Client: The target is Gp45: MSLIKDAVTEAGGATVVATAFGISRISIYEWIDKGRVPEKRVLPLARLTNWKFTPHQLAPALYPNPRDGLPA

The starting antibody Fv, numbered sequentially along each chain, is: VH: QVQLVQSGAEVKKPGASVKVSCKAFGYTFTKSTIHWVRQAPGQGLEWVGYIIIDDGRTNYAQKFQGRVTMTRDTSISTAYMELSRLRSDDTAVYYCARDEQSVGGYDIWGQGTMVTVSS VL: DIQMTQSPSSVSASVGDRVTIACRASESTGISVNWYQQRPGKAPQLLIYANNFLQSGVPSRFSGSGSGTDFTLTINSLQPEDFATYYCQQEFMKSYTFGGGTKLEIK

Predicted structure:
């Protein structure tokens, strides 16, 4: 299973994430299936996990350094 | 009032097809997904599939792949389910149900359409 | 597809009783469970979504719990209108499978 599934689970599940973002939970299922989070959603998802899943972990091409996108 | 109103009961012979309609009232139809669920007499609920109303994408239970087609017409706020190559064990009440997409579960259900397949 | 095993298939109880209905999923990953009530001759009605969130208008005597493969619906202090059939439904990705149902009858 993908790292993205684990991040969504940590954030409280697909319904919780979808509600927080104001989008369909079917979109969350698609992220898990494709193994990819849309660029604009990477930081917000990491934040929902209390940074237990970092932007680097979720999207290493966009956040190539381990601490990229983390709060100060 | 938010509601889903389905077409009337159907009697079909084995091998025929049936098309059930589901008209939506009182909400923005394109902001929903319509699921279809059936219930054979005296039996439990069985999920058939869904259609995402905005773009028409569908997802069918494996049991129905190749026999079911779900469509919609947004100009009249109506979803459709067509089941082909009917057999006697397709006899059931067919429900449409609204998934408003973010929260899960089906908060509004149609009244059901009895489809009887008799030899 | 994920299978849902619901138990018991029927239960007999009195007004005021506490009743617990169980569902077990064949796989443990990422599952969200919805619960429905169906009265005879009527369409189902949503009670609980996403394991434990109460649908608007549903009395607080209904609650959902569980994680992994094991999920429960609990009805505290049964009322006469609660005698019906109850269904769980898992949802994950492309899978939306119902349990077999539990008929709750008056004792």

Consultant: Every structure and change in binding here is computed, not measured.

Client: The first trial makes heavy-chain T33I and V103Y with light-chain T29Y. The original residues respectively contact target I26, make a backbone hydrogen bond to target T15 and graze target K5. Is this a gain-of-binding variant?

Consultant: Yes, it is predicted to gain binding and becomes the current lead. Both heavy-chain contacts persist, and heavy-chain Q101 adds a hydrogen bond to target S24. Light-chain Y29 lies against target M1 and K5 and hydrogen-bonds to D6. Its longer reach may help, but the substitutions' effects cannot be separated.

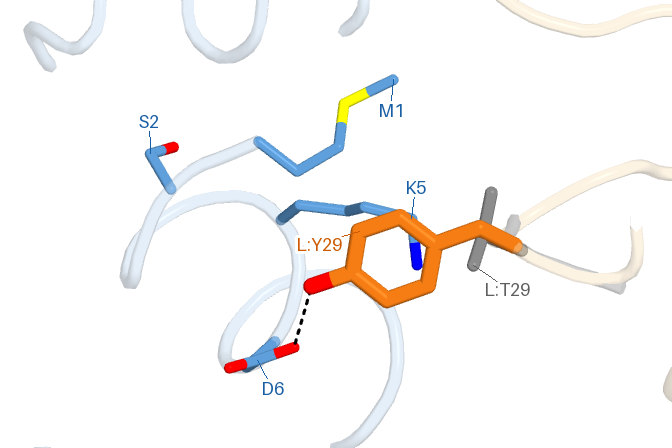
Light-chain T29Y is shown with the old side chain gray, the new one orange, and target M1, S2, K5 and D6 blue. Dashes in these pictures mark polar contacts in a single prediction; the text follows the consensus of the predictions, so the two can differ.

Client: Heavy-chain R57 salt-bridges target E30, heavy-chain G104 grazes target T15 and R25, and light-chain Y29 has those new contacts. Is complex formation favoured or disfavoured by heavy-chain R57Y and G104L with light-chain Y29R?

Consultant: Strongly disfavoured, in the prediction. No reliable bound arrangement emerges, so the new contacts are unknown. Losing the salt bridge or crowding the loop with leucine could contribute.

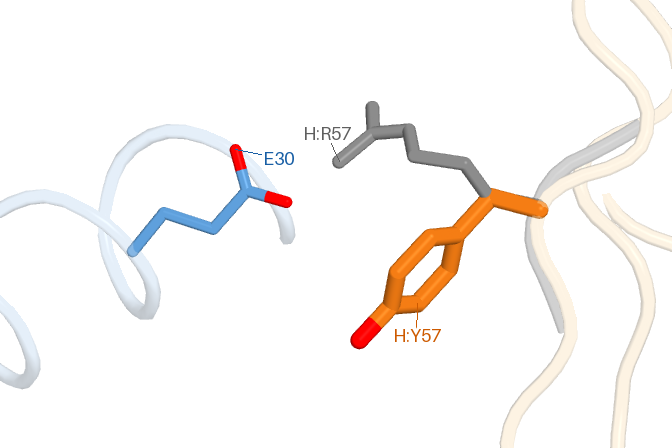
Heavy-chain R57Y is overlaid on the earlier design's pose beside target E30.

Client: Heavy-chain Y103 makes a backbone hydrogen bond to target T15. Will the target be bound less tightly after Y103R?

Consultant: No, far more tightly by prediction, making this the current lead. Arginine keeps the same backbone bond, so the contacts do not explain the gain.

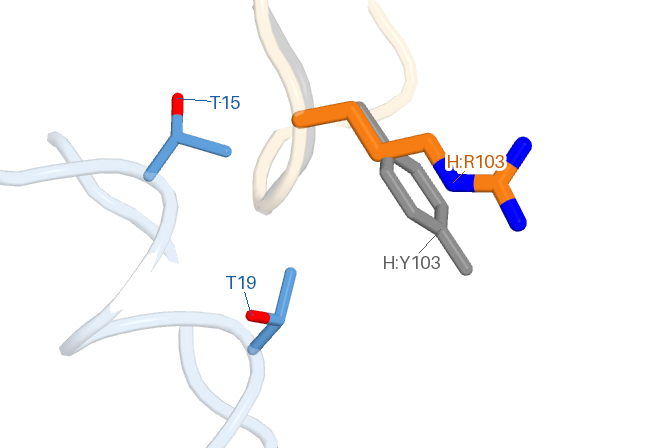
Heavy-chain Y103R appears with target T15 and T19.

Client: Heavy-chain Y50 contacts target I26, and heavy-chain S102 hydrogen-bonds to target I23's backbone. Light-chain E91 salt-bridges target R25 and hydrogen-bonds to target Y29. Do heavy-chain Y50W and S102T with light-chain E91Y gain binding?

Consultant: No, a large loss is predicted. Heavy-chain T102 keeps its bond and touches target A18 and T19, but heavy-chain W50 finds no stable contact. Light-chain Y91 hydrogen-bonds to target T15 and rests against R25 without pairing its charge, a plausible cost.

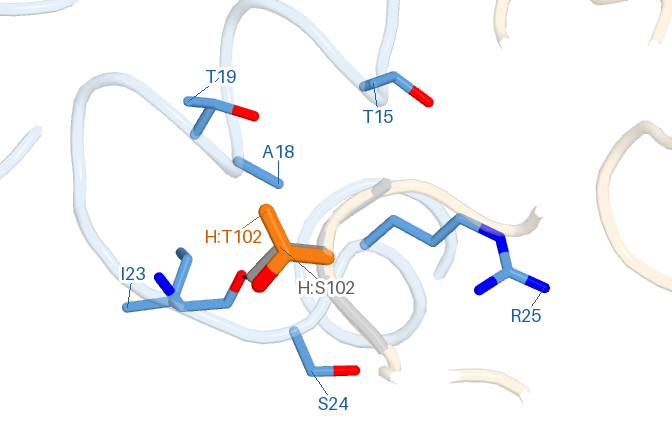
Heavy-chain S102T appears with target A18, T19 and I23.

Client: Is complex formation favoured by heavy-chain Y50F alone, at that contact with target I26?

Consultant: It is predicted to be essentially unaffected, so the current lead stays. Phenylalanine still meets target I26, and although some contacts shift elsewhere, the hydroxyl seems dispensable.

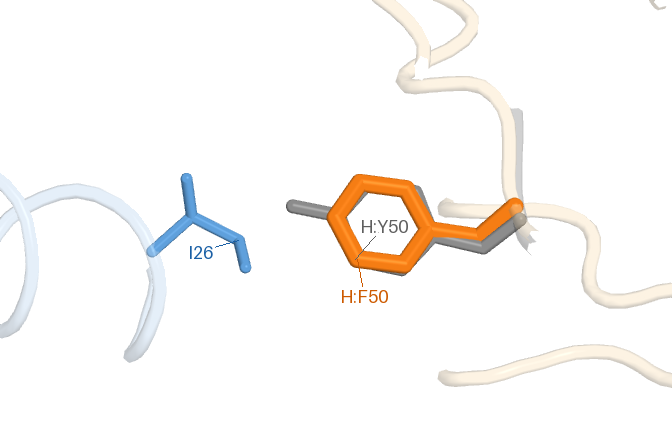
Heavy-chain Y50F sits beside target I26.

Client: Next come heavy-chain R103L and light-chain E91D and F92Y. The old residues engage target T15, the R25 and Y29 pair, and K5, respectively. Is the target bound less tightly?

Consultant: Yes, far less tightly, as modelled. Heavy-chain L103 loses the backbone bond, light-chain Y92 shifts from target K5 to Y29, and light-chain D91 keeps the salt bridge. Light-chain Y49 also leaves target T15, so a loosened hold there may matter.

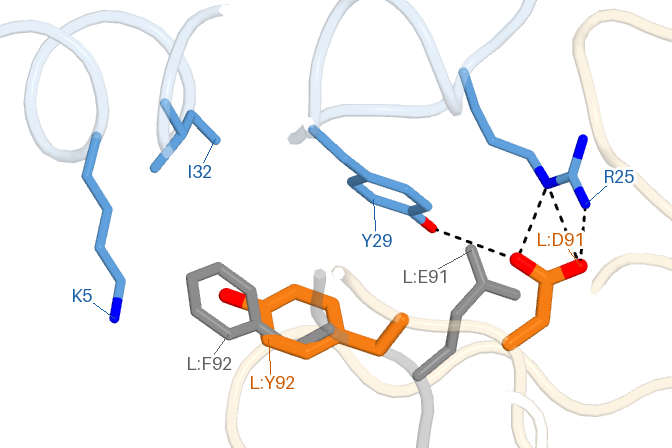
Light-chain E91D and F92Y appear with target K5, R25, Y29 and I32.

Client: Heavy-chain D99 salt-bridges target R25, heavy-chain Q101 contacts target S24 and R25, and light-chain Y29 hydrogen-bonds to target D6. Should heavy-chain D99Y and Q101Y with light-chain Y29D count as a gain-of-binding variant?

Consultant: No, it is expected to lose binding. Light-chain D29 pairs with target K5, and the tyrosines cover target I23 through I26. Those contacts may not repay the loss of a charged partner for target R25.

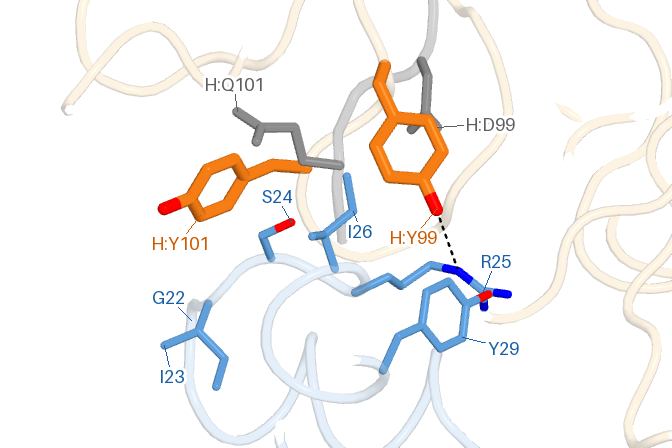
Heavy-chain Q101Y and D99Y appear with target I23, S24, R25 and I26.

Client: Light-chain F92 rests against target K5. Does F92Q favour or disfavour the complex?

Consultant: It is predicted to disfavour it. Glutamine only brushes target K5, suggesting that the ring offers a better surface for lysine's hydrocarbon stem.

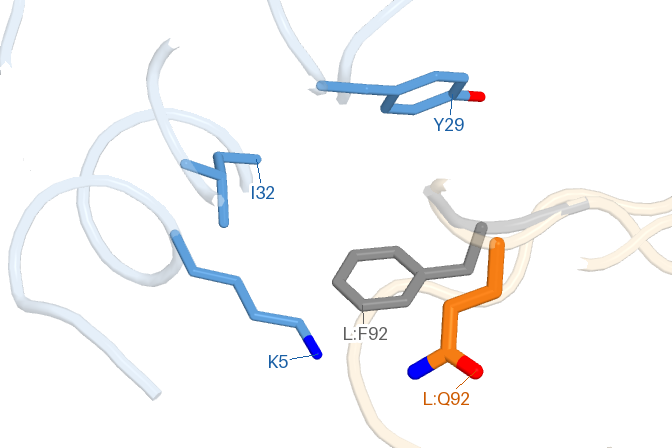
Light-chain F92Q appears with target K5, Y29 and I32.

Client: Heavy-chain Q101 touches target S24 and makes backbone bonds with target R25, while light-chain E91 holds target R25 and Y29. Will binding be looser after heavy-chain Q101G with light-chain E91D?

Consultant: No, it is predicted to tighten, and this becomes the current lead. Glycine retains the backbone bonds. Aspartate keeps the salt bridge and adds a backbone hydrogen bond to target Y29, which light-chain F92 now also touches. A more pliable loop and a shorter acid may fit better, though neither is tested alone.

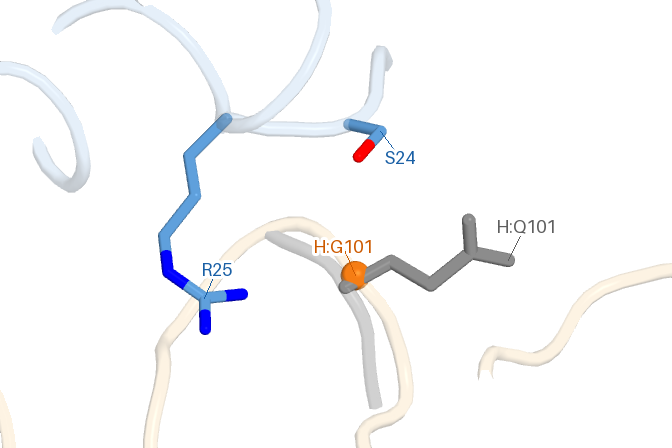
Heavy-chain Q101G sits beside target S24 and R25.

Client: Light-chain G30 grazes target K5, and light-chain F92 contacts target K5 and Y29. Do G30D and F92L together gain binding?

Consultant: No, predicted binding falls sharply. Aspartate hydrogen-bonds to target T9, but leucine scarcely reaches target Y29, and light-chain M93 loses target I32. Removing the ring probably hurts again, though replacing glycine may too.

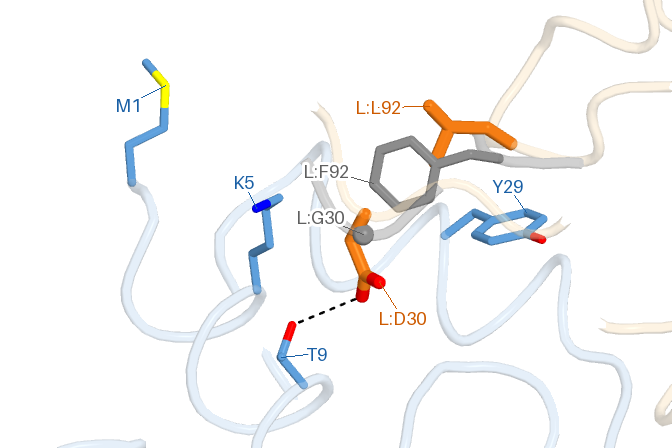
Light-chain F92L and G30D appear with target M1, K5, T9 and Y29.

Client: Heavy-chain R103 has its backbone bond to target T15, and heavy-chain G105 brushes target R25. Is complex formation favoured by R103Y with G105L?

Consultant: It is computed to be strongly disfavoured. Tyrosine touches target T15 without the bond, and leucine makes no lasting contact. This fits the earlier preference for arginine, and leucine may also distort the loop.

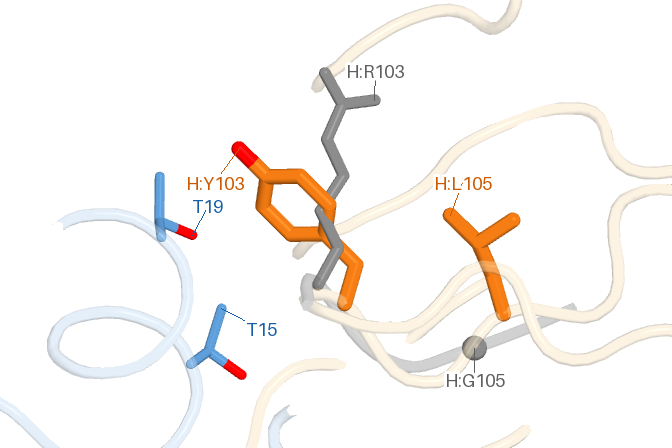
Heavy-chain R103Y and G105L appear with target T15 and T19.

Client: Heavy-chain Y50 meets target I26, and light-chain D91 bonds to target R25 and Y29. Is the target held less tightly after heavy-chain Y50V with light-chain D91Q?

Consultant: Yes, far less tightly in the prediction. Valine loses target I26, and glutamine only skims target T15, R25 and Y29. The first likely lacks the reach, the second the charge.

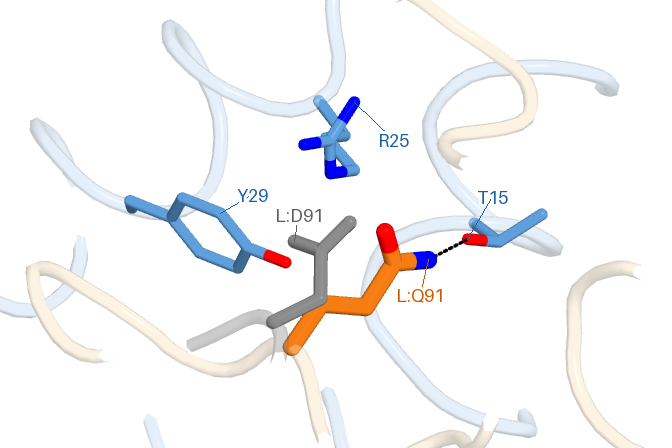
Light-chain D91Q appears with target T15, R25 and Y29.

Client: Light-chain Y49, in the framework, lies against target T15. Is Y49W a gain-of-binding variant?

Consultant: No, it is predicted to lose binding. Tryptophan keeps that contact, but heavy-chain S102 loses its bond to target I23, perhaps because the larger ring nudges the heavy-chain loop.

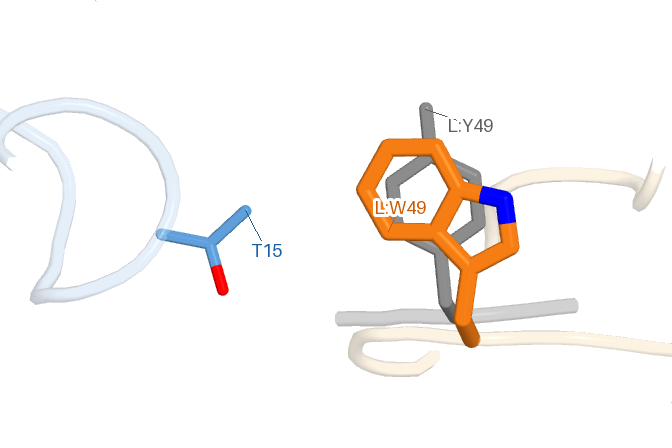
Light-chain Y49W sits beside target T15.

Client: Heavy-chain G101 makes backbone bonds with target R25. Does G101E favour complex formation?

Consultant: No, the complex is predicted to be strongly disfavoured. The bonds persist and glutamate adds contact with target S24, so contacts alone do not explain it. Reduced backbone freedom or a poorly placed charge might.

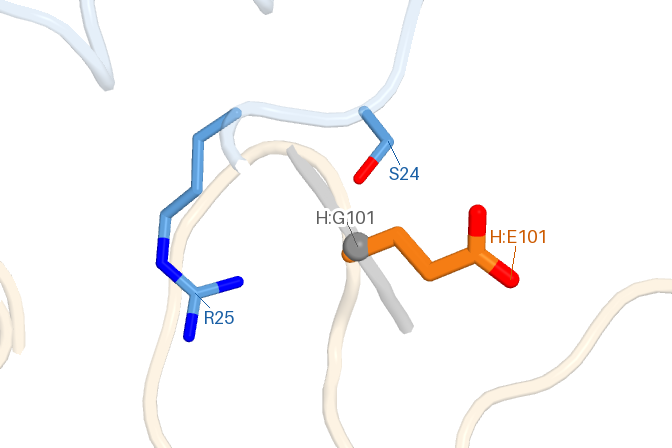
Heavy-chain G101E appears with target S24 and R25.

Client: Heavy-chain S102 touches target A18 and bonds to target I23's backbone, while light-chain F53 grazes target V16. Will heavy-chain S102G with light-chain F53I loosen binding?

Consultant: Yes, weaker binding is expected. Glycine only skims the target, isoleucine has no consistent contact, and heavy-chain Y50 loses target I26. The missing serine hydroxyl is one plausible cause.

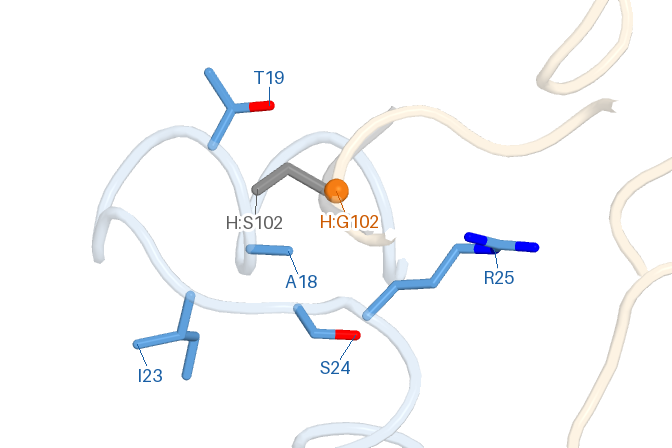
Heavy-chain S102G appears with target A18, T19, I23, S24 and R25.

Client: Which design ranks highest overall?

Consultant: The one carrying heavy-chain T33I, Q101G and V103R with light-chain T29Y and E91D. It is predicted to bind far better than the start, with a confidently modelled interface: VH: QVQLVQSGAEVKKPGASVKVSCKAFGYTFTKSIIHWVRQAPGQGLEWVGYIIIDDGRTNYAQKFQGRVTMTRDTSISTAYMELSRLRSDDTAVYYCARDEGSRGGYDIWGQGTMVTVSS VL: DIQMTQSPSSVSASVGDRVTIACRASESYGISVNWYQQRPGKAPQLLIYANNFLQSGVPSRFSGSGSGTDFTLTINSLQPEDFATYYCQQDFMKSYTFGGGTKLEIK

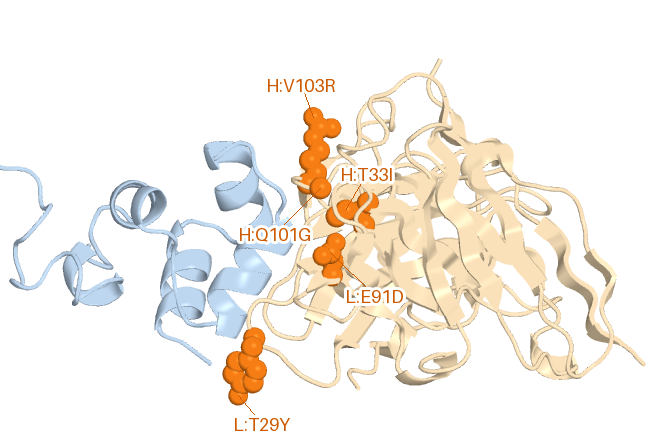
The whole final complex shows the target pale blue, the binder pale orange, and side chains that differ from the start as orange spheres.

Client: What does this target want from a binder?

Consultant: The predictions favour acids at heavy-chain 99 and light-chain 91 around target R25, with heavy-chain R57 pairing with target E30. At heavy-chain 101 to 103, they prefer glycine, serine and arginine, bonding to target R25, I23 and T15.

Nonpolar surfaces complete the favoured interface: heavy-chain I33 and tyrosine or phenylalanine at 50 meet target I26. Light-chain Y29 and F92 cover target K5, light-chain Y49 meets target T15, and light-chain M93 lies on target Y29, I32 and D33.

Single substitutions argue against glutamate at heavy-chain 101, tryptophan at light-chain 49 and glutamine at light-chain 92. Combined trials argue, less directly, against neutralising either acid or putting leucine in place of heavy-chain G104 or G105.